Nanobody variants against a DUF4440 domain-containing protein

The target was a DUF4440 domain-containing protein from a Verrucomicrobiota bacterium: MTHSLQLRFAITLVVFAISPLSRGADSTMQANDEKPIRALIAAMSEAFAKLDAHAFSIVFHEDADFTNVWGMTAHGRKAIEEFHRPLLEGDGSGPIPSFKHAELKVMDTRIRFLRPDVASVDATWTQTGAVQNGHDMGVRKGLLMLIATKQGDDWGIAVMHNMDLPVTK

The starting nanobody, numbered sequentially along its chain, was: EVQLVESGGGLVQAGGSLRLSCVASGIDFEDEAGAWYRQPPGNERDWVATIWFGRPFYADSVKGRFTVSRDNAKNTLYLQMNSLEPEDTATYYCWDDYNKIWGQGTLVTVSS

Predicted starting complex, target first:
Amino acid sequence: MTHSLQLRFAITLVVFAISPLSRGADSTMQANDEKPIRALIAAMSEAFAKLDAHAFSIVFHEDADFTNVWGMTAHGRKAIEEFHRPLLEGDGSGPIPSFKHAELKVMDTRIRFLRPDVASVDATWTQTGAVQNGHDMGVRKGLLMLIATKQGDDWGIAVMHNMDLPVTK
Amino acid sequence: EVQLVESGGGLVQAGGSLRLSCVASGIDFEDEAGAWYRQPPGNERDWVATIWFGRPFYADSVKGRFTVSRDNAKNTLYLQMNSLEPEDTATYYCWDDYNKIWGQGTLVTVSS
């Protein structure tokens, strides 16, 4: 006489079908579009090294906005060129800094596509050799943030802001 | 032809006020840098004030006493000089950074 009563519970295994994330043409297009955006940033650095305010301005769209570390805003490509001309041409004996002998390095560039034709870019920069009021400004560090937009086949800067970072020396 | 013409200089007693004007012709003052310099008798030309994209800058010796401004409708850069001191005696020059030109100057004499 067998008195073994075993209660068997059927365990229903619920299998969740996990679909792999699709890596479509949008990811490939975004990866390809990083190159022209990085080229805009490189062109800005090259324009500063050549002391060429016009070359700097043409990386911006015609109606772009630029704001410097002092909160001064230039509206439009022409004003952006005119804003940067005394920085690149002056000697720094007055209140407008001179970058004529400065070295600018842009680092840690991070690109985020908000849409296929809109990207935010964050980077850090360092600068040495800027002169203001006849004095070396020392080591400068900052952030830049910009919004790049694609118009037709052409990427350009729509908005750029700079911000000084504290230099703890 | 691009020209800058200063006016408004003269003789004034210490503690007095003057307003200098610099009228540009052949160009438009806009957001470009405009400046005032001064040359005291027997001395080098010293920077006084600058306006650049609407932001004013001042030499320490004039801060709080002088005001630089621009009227784009009149194509004119101004220097309002208050609380004048004998040490402010100089020929005052307008400078346009875009065209790299000086005005002819206007003499300010501050008597004790």
């Amino acid at each position: 006489m067998t008195h073994s009563l075993q209660l068997r519970f059927a365990i229903t295994l619920v299998v969740f079908a996990i679909s792999p994330l699709s890596r479509g043409a949008d990811s490939t297009m975004q990866a390809n579009d990083e190159k022209p955006i990085r080229a805009l940033i490189a062109a800005m650095s090259e324009a500063f090294a050549k002391l060429d305010a016009h070359a700097f301005s043409i990386v911006f769209h015609e109606d772009a906005d630029f704001t410097n570390v002092w909160g001064m805003t230039a509206h439009g490509r022409k004003a952006i060129e005119e804003f940067h001309r005394p920085l690149l041409e002056g000697d720094g004996s007055g209140p407008i800094p001179s970058f004529k002998h400065a070295e600018l390095k842009v680092m840690d560039t991070r690109i985020r596509f908000l849409r296929p034709d809109v990207a935010s870019v964050d980077a850090t920069w360092t600068q040495t050799g800027a002169v203001q009021n006849g004095h070396d400004m020392g080591v400068r560090k900052g952030l830049l943030m910009l919004i790049a937009t694609k118009q037709g086949d052409d990427w350009g800067i729509a908005v750029m802001h700079n911000m000084d970072l504290p230099v703890t020396k | 032809e691009v020209q800058l013409v200063e006016s408004g200089g003269g003789l004034v007693q210490a503690g007095g006020s003057l307003r200098l004007s610099c009228v540009a012709s052949g160009i438009d003052f806009e957001d470009e840098a405009g400046a005032w310099y001064r040359q005291p008798p027997g001395n080098e030309r010293d920077w006084v004030a600058t306006i650049w994209f609407g932001r004013p800058f001042y030499a320490d010796s004039v801060k709080g006493r002088f005001t630089v401004s621009r009227d784009n409708a009149k194509n004119t850069l101004y220097l309002q000089m208050n609380s004048l001191e004998p040490e402010d005696t100089a020929t005052y020059y307008c400078w346009d950074d875009y065209n790299k030109i000086w005005g002819q100057g206007t003499l300010v004499t501050v008597s004790s």

All structures and binding outcomes described here were computed, and none was measured.

The first variant, Phe57Tyr/Tyr98Arg, was predicted to weaken binding and was not kept. In the binder's CDR2, Phe57 had rested against target Trp70 and Pro95, whereas tyrosine reached only Pro95. In CDR3, Tyr98 had lain against target Glu82 and Arg85; arginine formed a salt bridge with Glu82 but brought its positive charge near Arg85.

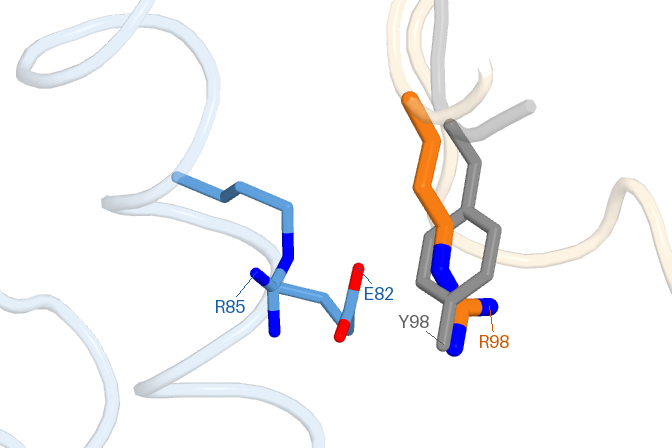
Tyr98Arg beside target Glu82 and Arg85, with the old side chain gray, the new one orange and target residues blue. The close-ups each come from a single predicted structure, whose polar contacts are dashed; the discussion ignores those that don't recur across predictions.

Glu32Asn/Trp52Phe/Phe53Val gave a large predicted loss, and the binder could no longer be placed reliably. Its Trp52 had contacted target Trp70, Met72, Phe83, Pro86, Leu87 and Ile96, while its Phe53 covered target Ala74, Ala79, Glu82 and Phe83. Shrinking both aromatics probably cost more than any relief from removing the binder's Glu32 charge near target Glu82.

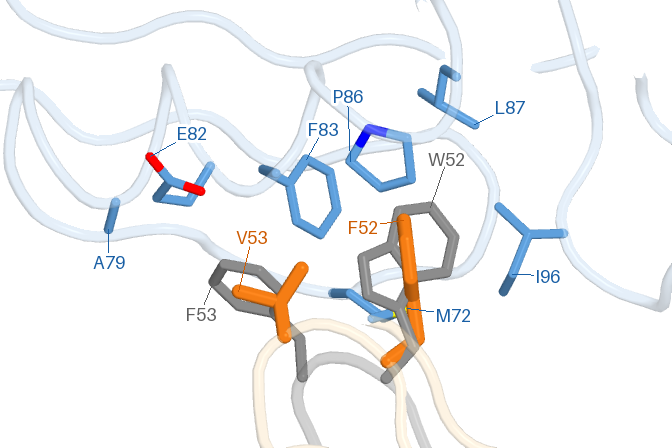
Trp52Phe/Phe53Val with target Met72, Ala79, Glu82, Phe83, Pro86, Leu87 and Ile96.

Phe57Tyr alone was predicted to be severely damaging. No dependable pose emerged, so the cause was uncertain, but the nonpolar spot by target Trp70 and Pro95 may accommodate an added hydroxyl poorly.

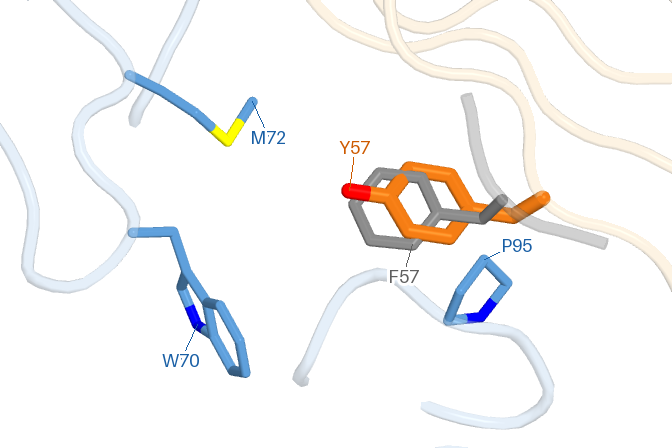
Phe57Tyr with target Trp70, Met72 and Pro95.

For Phe57Tyr/Lys100Ile, the prediction was also a large loss, with no settled binding mode. Isoleucine could not preserve the salt bridge from binder Lys100 to target Glu89, but that cost was unclear because the tyrosine was so damaging by itself.

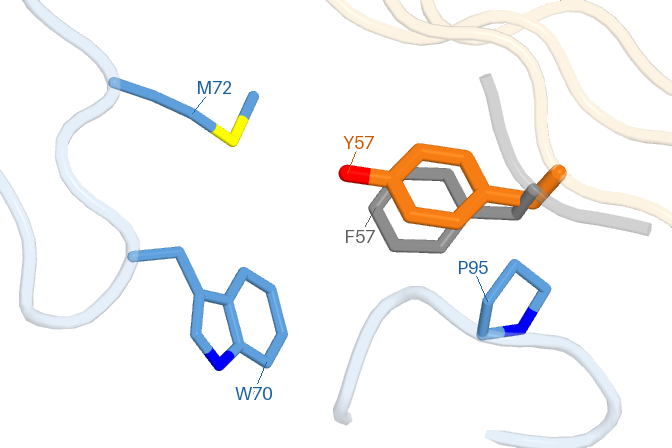
The Phe57Tyr mutation near target Trp70, Met72 and Pro95.

Tyr98Arg alone was predicted to strengthen binding and replaced the starting nanobody as the best design so far. Arginine kept the packing against target Glu82 and added a salt bridge to it, which apparently outweighed losing tyrosine's contact with target Arg85 and approaching its like charge. This pointed to Phe57Tyr as the liability in the first variant.

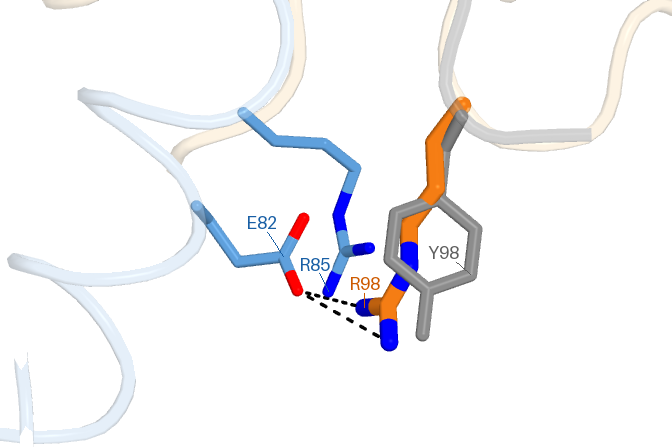
Tyr98Arg with target Glu82 and Arg85.

On that background, Phe53Pro was predicted to weaken binding greatly, and the complex became uncertain. Proline removed the aromatic ring that had lain across target Ala74, Ala79, Glu82 and Phe83, and its restricted backbone may also have distorted CDR2.

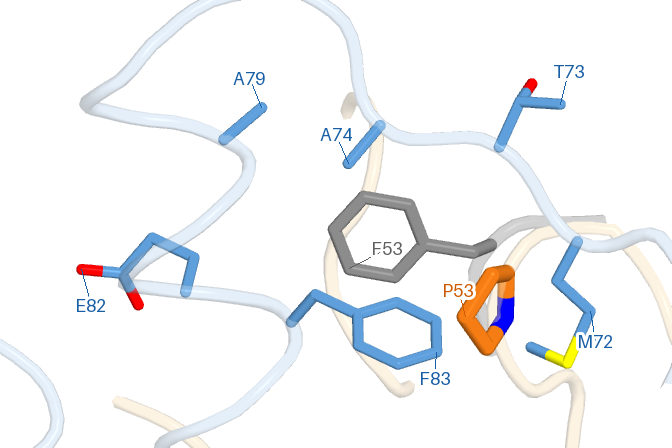
Phe53Pro, overlaid on the earlier design's pose, with target Ala74, Ala79, Glu82 and Phe83.

Ala33Pro/Phe53Arg/Asp97Phe brought a large predicted loss and no trustworthy pose. Binder Ala33 and Asp97 had only grazed target Ile96 and Pro86, respectively. Putting a charge into the largely hydrophobic site of binder Phe53 was a plausible cause, although the other mutations could have contributed.

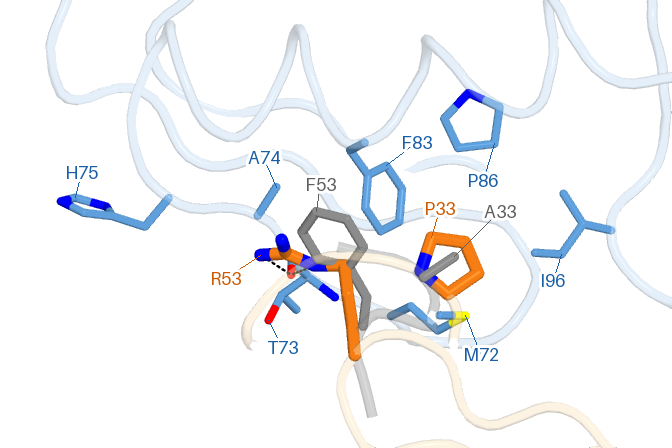
Ala33Pro/Phe53Arg with target Met72, Ala74, Phe83, Pro86 and Ile96.

Arg55Leu/Phe57Val was predicted to be highly damaging, leaving the binder's position unresolved. Its Arg55 had stretched along target Trp70 and Met72, and its Phe57 had met target Trp70 and Pro95. Both replacements were hydrophobic but perhaps too short to cover that surface.

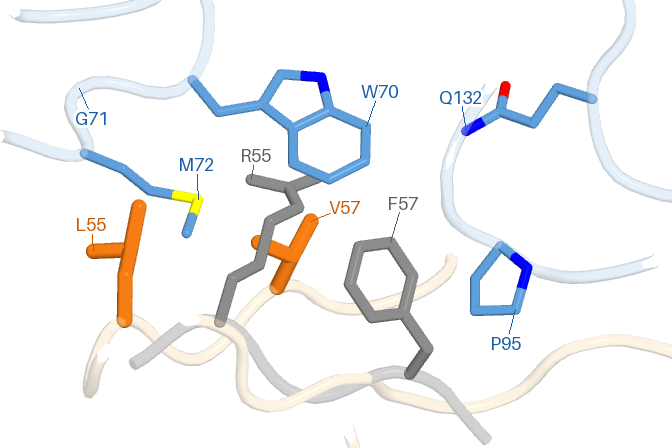
Arg55Leu/Phe57Val with target Trp70, Met72 and Pro95.

Gly54Gln/Asn99His was a predicted gain, and both mutations were carried forward. Where binder Gly54 had made no steady contact, glutamine hydrogen-bonded to target Thr73, including its backbone. An amide suits such a strand residue because it can both donate and accept hydrogen bonds. Binder position 99 had no lasting contact before or after, so Gln54 was the likelier contributor, though it was not tested alone.

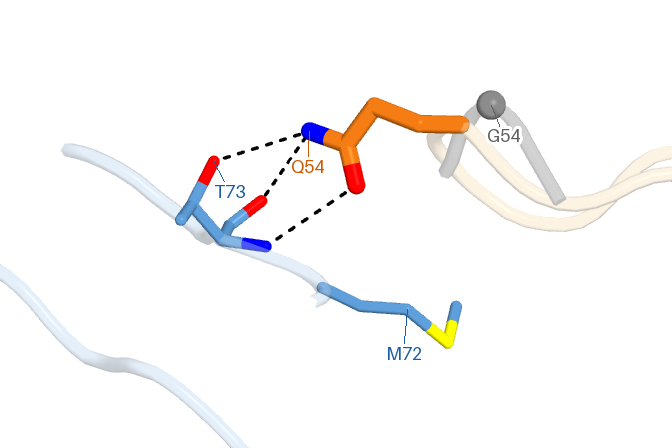
Gly54Gln with target Met72 and Thr73.

Asp31Leu, in CDR1, was predicted to be advantageous and joined the best design so far. Aspartate had merely brushed target Ala79 and Glu82, whereas leucine settled against Lys78, Ala79 and Glu82 on that helix. Covering the alanine and the aliphatic parts of its charged neighbors probably helped, as may removing an acid near Glu82. A contact between binder Thr50 and target Ile96 was lost along the way.

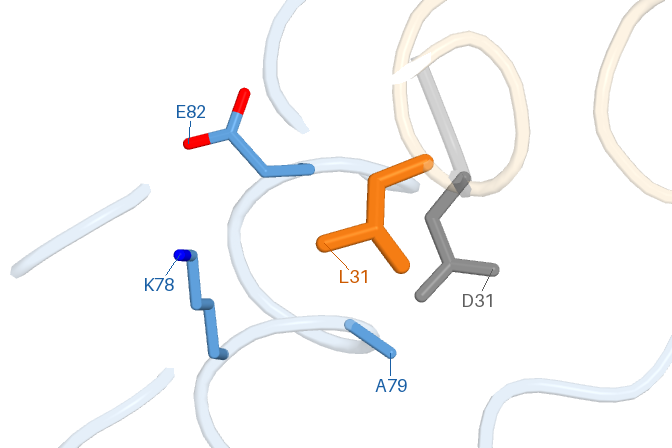
Asp31Leu with target Lys78, Ala79 and Glu82.

With Ala33Phe/Gln54Ile/Arg55Met, predicted binding fell sharply and no reliable complex emerged. Isoleucine could not make glutamine's hydrogen bonds to target Thr73, methionine replaced the arginine lying on target Trp70 and Met72, and phenylalanine may have been too bulky beside target Ile96. These effects could not be separated.

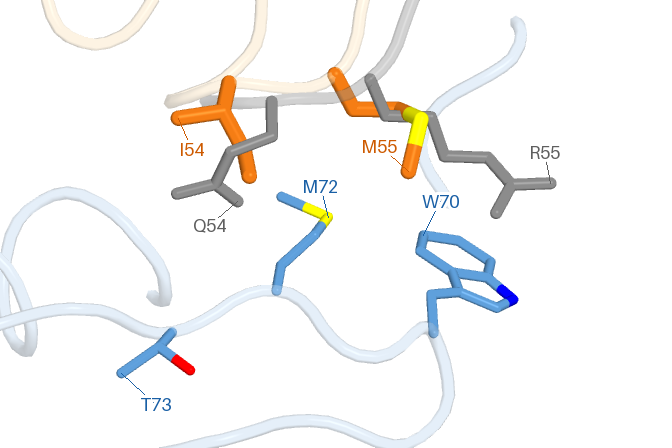
Gln54Ile/Arg55Met with target Trp70, Met72 and Thr73.

Ala33Val/Gly34Leu/Pro56Thr was predicted to strengthen binding, and all three were kept. Binder Val33 packed against target Pro86 and Ile96, where alanine had scarcely reached Ile96, while binder positions 34 and 56 still made no steady contact. Elsewhere, binder Asp28 gained a salt bridge to target Lys78 and binder Trp52 recovered contact with target Trp70, though binder Thr50 left target Pro95. Modest extra bulk at 33 may have filled a gap, but the other mutations could also have reshaped the loops.

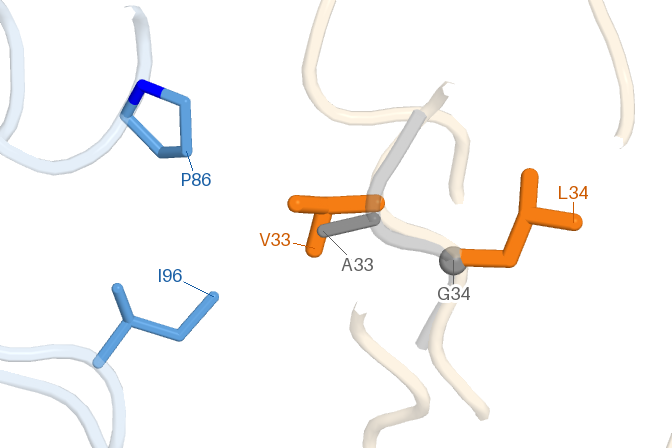
Ala33Val/Gly34Leu with target Pro86 and Ile96.

Arg55Tyr/Phe57Leu produced a large predicted loss. Binder Tyr55 still lay against target Trp70 and Met72, but the leucine held only target Pro95 and lost Trp70. Binder Gln54 also stopped packing against target Thr73, suggesting a poorer fit across CDR2.

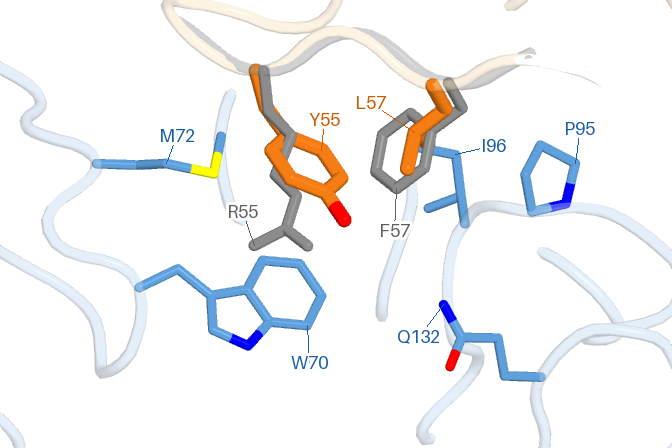
Arg55Tyr/Phe57Leu with target Trp70, Met72, Pro95 and Ile96.

Trp52Gln/Phe53Val was predicted to be very damaging and yielded no convincing pose. A polar amide and a small branched side chain probably could not replace the broad rings that had covered the hydrophobic surface around target Phe83.

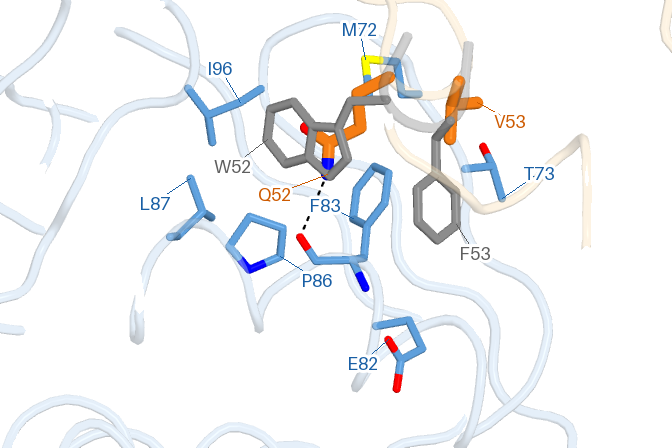
Trp52Gln/Phe53Val with target Met72, Glu82, Phe83, Pro86, Leu87 and Ile96.

Phe57Glu/Asp97Glu was expected to weaken binding. Binder Glu57 retained target Pro95 but not Trp70, and binder Glu97 gave up aspartate's faint contact with target Pro86. Exchanging a ring for a charge at the nonpolar site seemed the more likely cause.

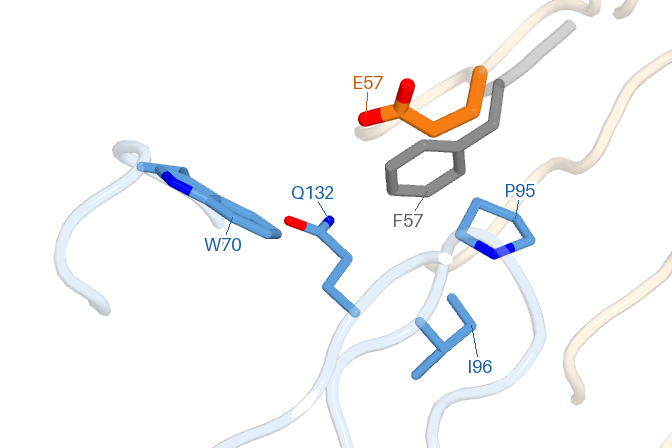
Phe57Glu with target Trp70, Pro95, Ile96 and Gln132.

Leu31Asn/Gln54Asn/Arg55Met led to a steep predicted loss. Binder Asn31 no longer reached target Lys78, the shorter amide at 54 traded the hydrogen bonds with target Thr73 for packing against target Met72, and binder Met55 kept only target Trp70. The disturbance spread: binder Phe53 exchanged target Ala74 and Glu82 for Met72, and binder Phe57 lost target Trp70.

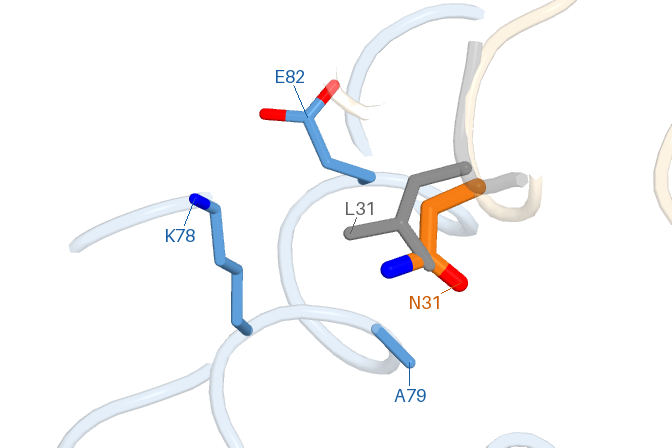
Leu31Asn with target Lys78, Ala79 and Glu82.

Gln54Gly/Arg55Met was predicted to weaken binding greatly. Glycine forfeited the bonds to target Thr73 and only skimmed target Met72. Methionine preserved arginine's contacts with target Trp70 and Met72 and added Phe83, yet binder Trp52 lost target Met72 and binder Phe57 lost target Trp70. The extra local packing apparently could not offset those losses.

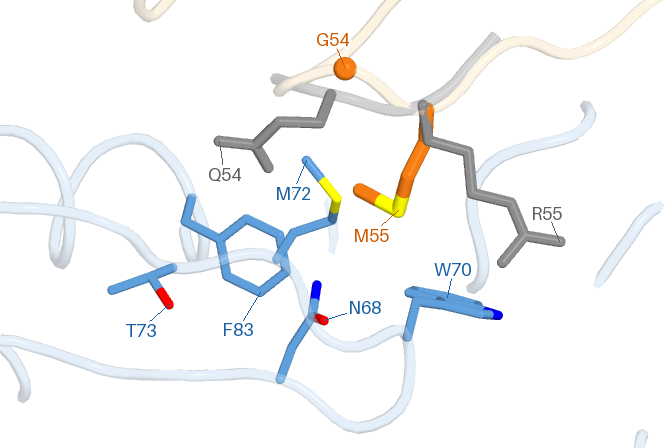
Gln54Gly/Arg55Met with target Trp70, Met72, Thr73 and Phe83.

Asp97Asn was predicted to be tolerated, with essentially no change, and was not adopted. Both side chains made only glancing contact with target Pro86, suggesting that this peripheral charge mattered little.

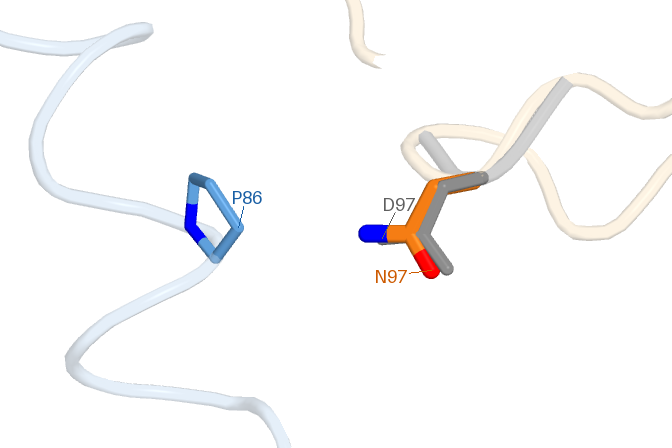
Asp97Asn with target Pro86.

The best design overall carried Asp31Leu/Ala33Val/Gly34Leu/Gly54Gln/Pro56Thr/Tyr98Arg/Asn99His. Its interface was confidently modelled, and it represented a large predicted gain over the start.

Its sequence was: EVQLVESGGGLVQAGGSLRLSCVASGIDFELEVLAWYRQPPGNERDWVATIWFQRTFYADSVKGRFTVSRDNAKNTLYLQMNSLEPEDTATYYCWDDRHKIWGQGTLVTVSS

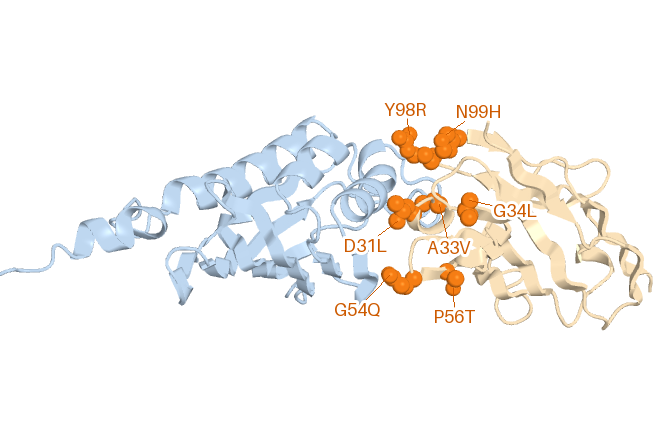
The whole final complex, with the target pale blue, the binder pale orange and side chains that differ from the start as orange spheres.

Against this target, the predictions favored an aromatic core in the binder's CDR2: Trp52 on the hydrophobic surface around target Met72, Phe83, Leu87 and Ile96, Phe53 against target Ala74, Ala79 and Phe83, and Phe57 spanning target Trp70 and Pro95. Binder Trp47 also covered target Pro95, and the long side chain of binder Arg55 lay over target Trp70 and Met72, although Arg55 was never mutated alone.

Around that core, they favored a leucine at binder position 31 against the target helix and an arginine at 98 paired with target Glu82, each supported by a single mutation. A glutamine at 54 reaching target Thr73 and a valine at 33 against target Pro86 and Ile96 were favored within combinations, and binder Asp28 supplied a salt bridge to target Lys78. The predictions disfavored variants that shrank the core aromatics, put a charge or proline in their place, or gave up Gln54. Even a hydroxyl on binder Phe57 was unwelcome, and every variant seen to lose that position's contact with target Trp70 was a predicted loss.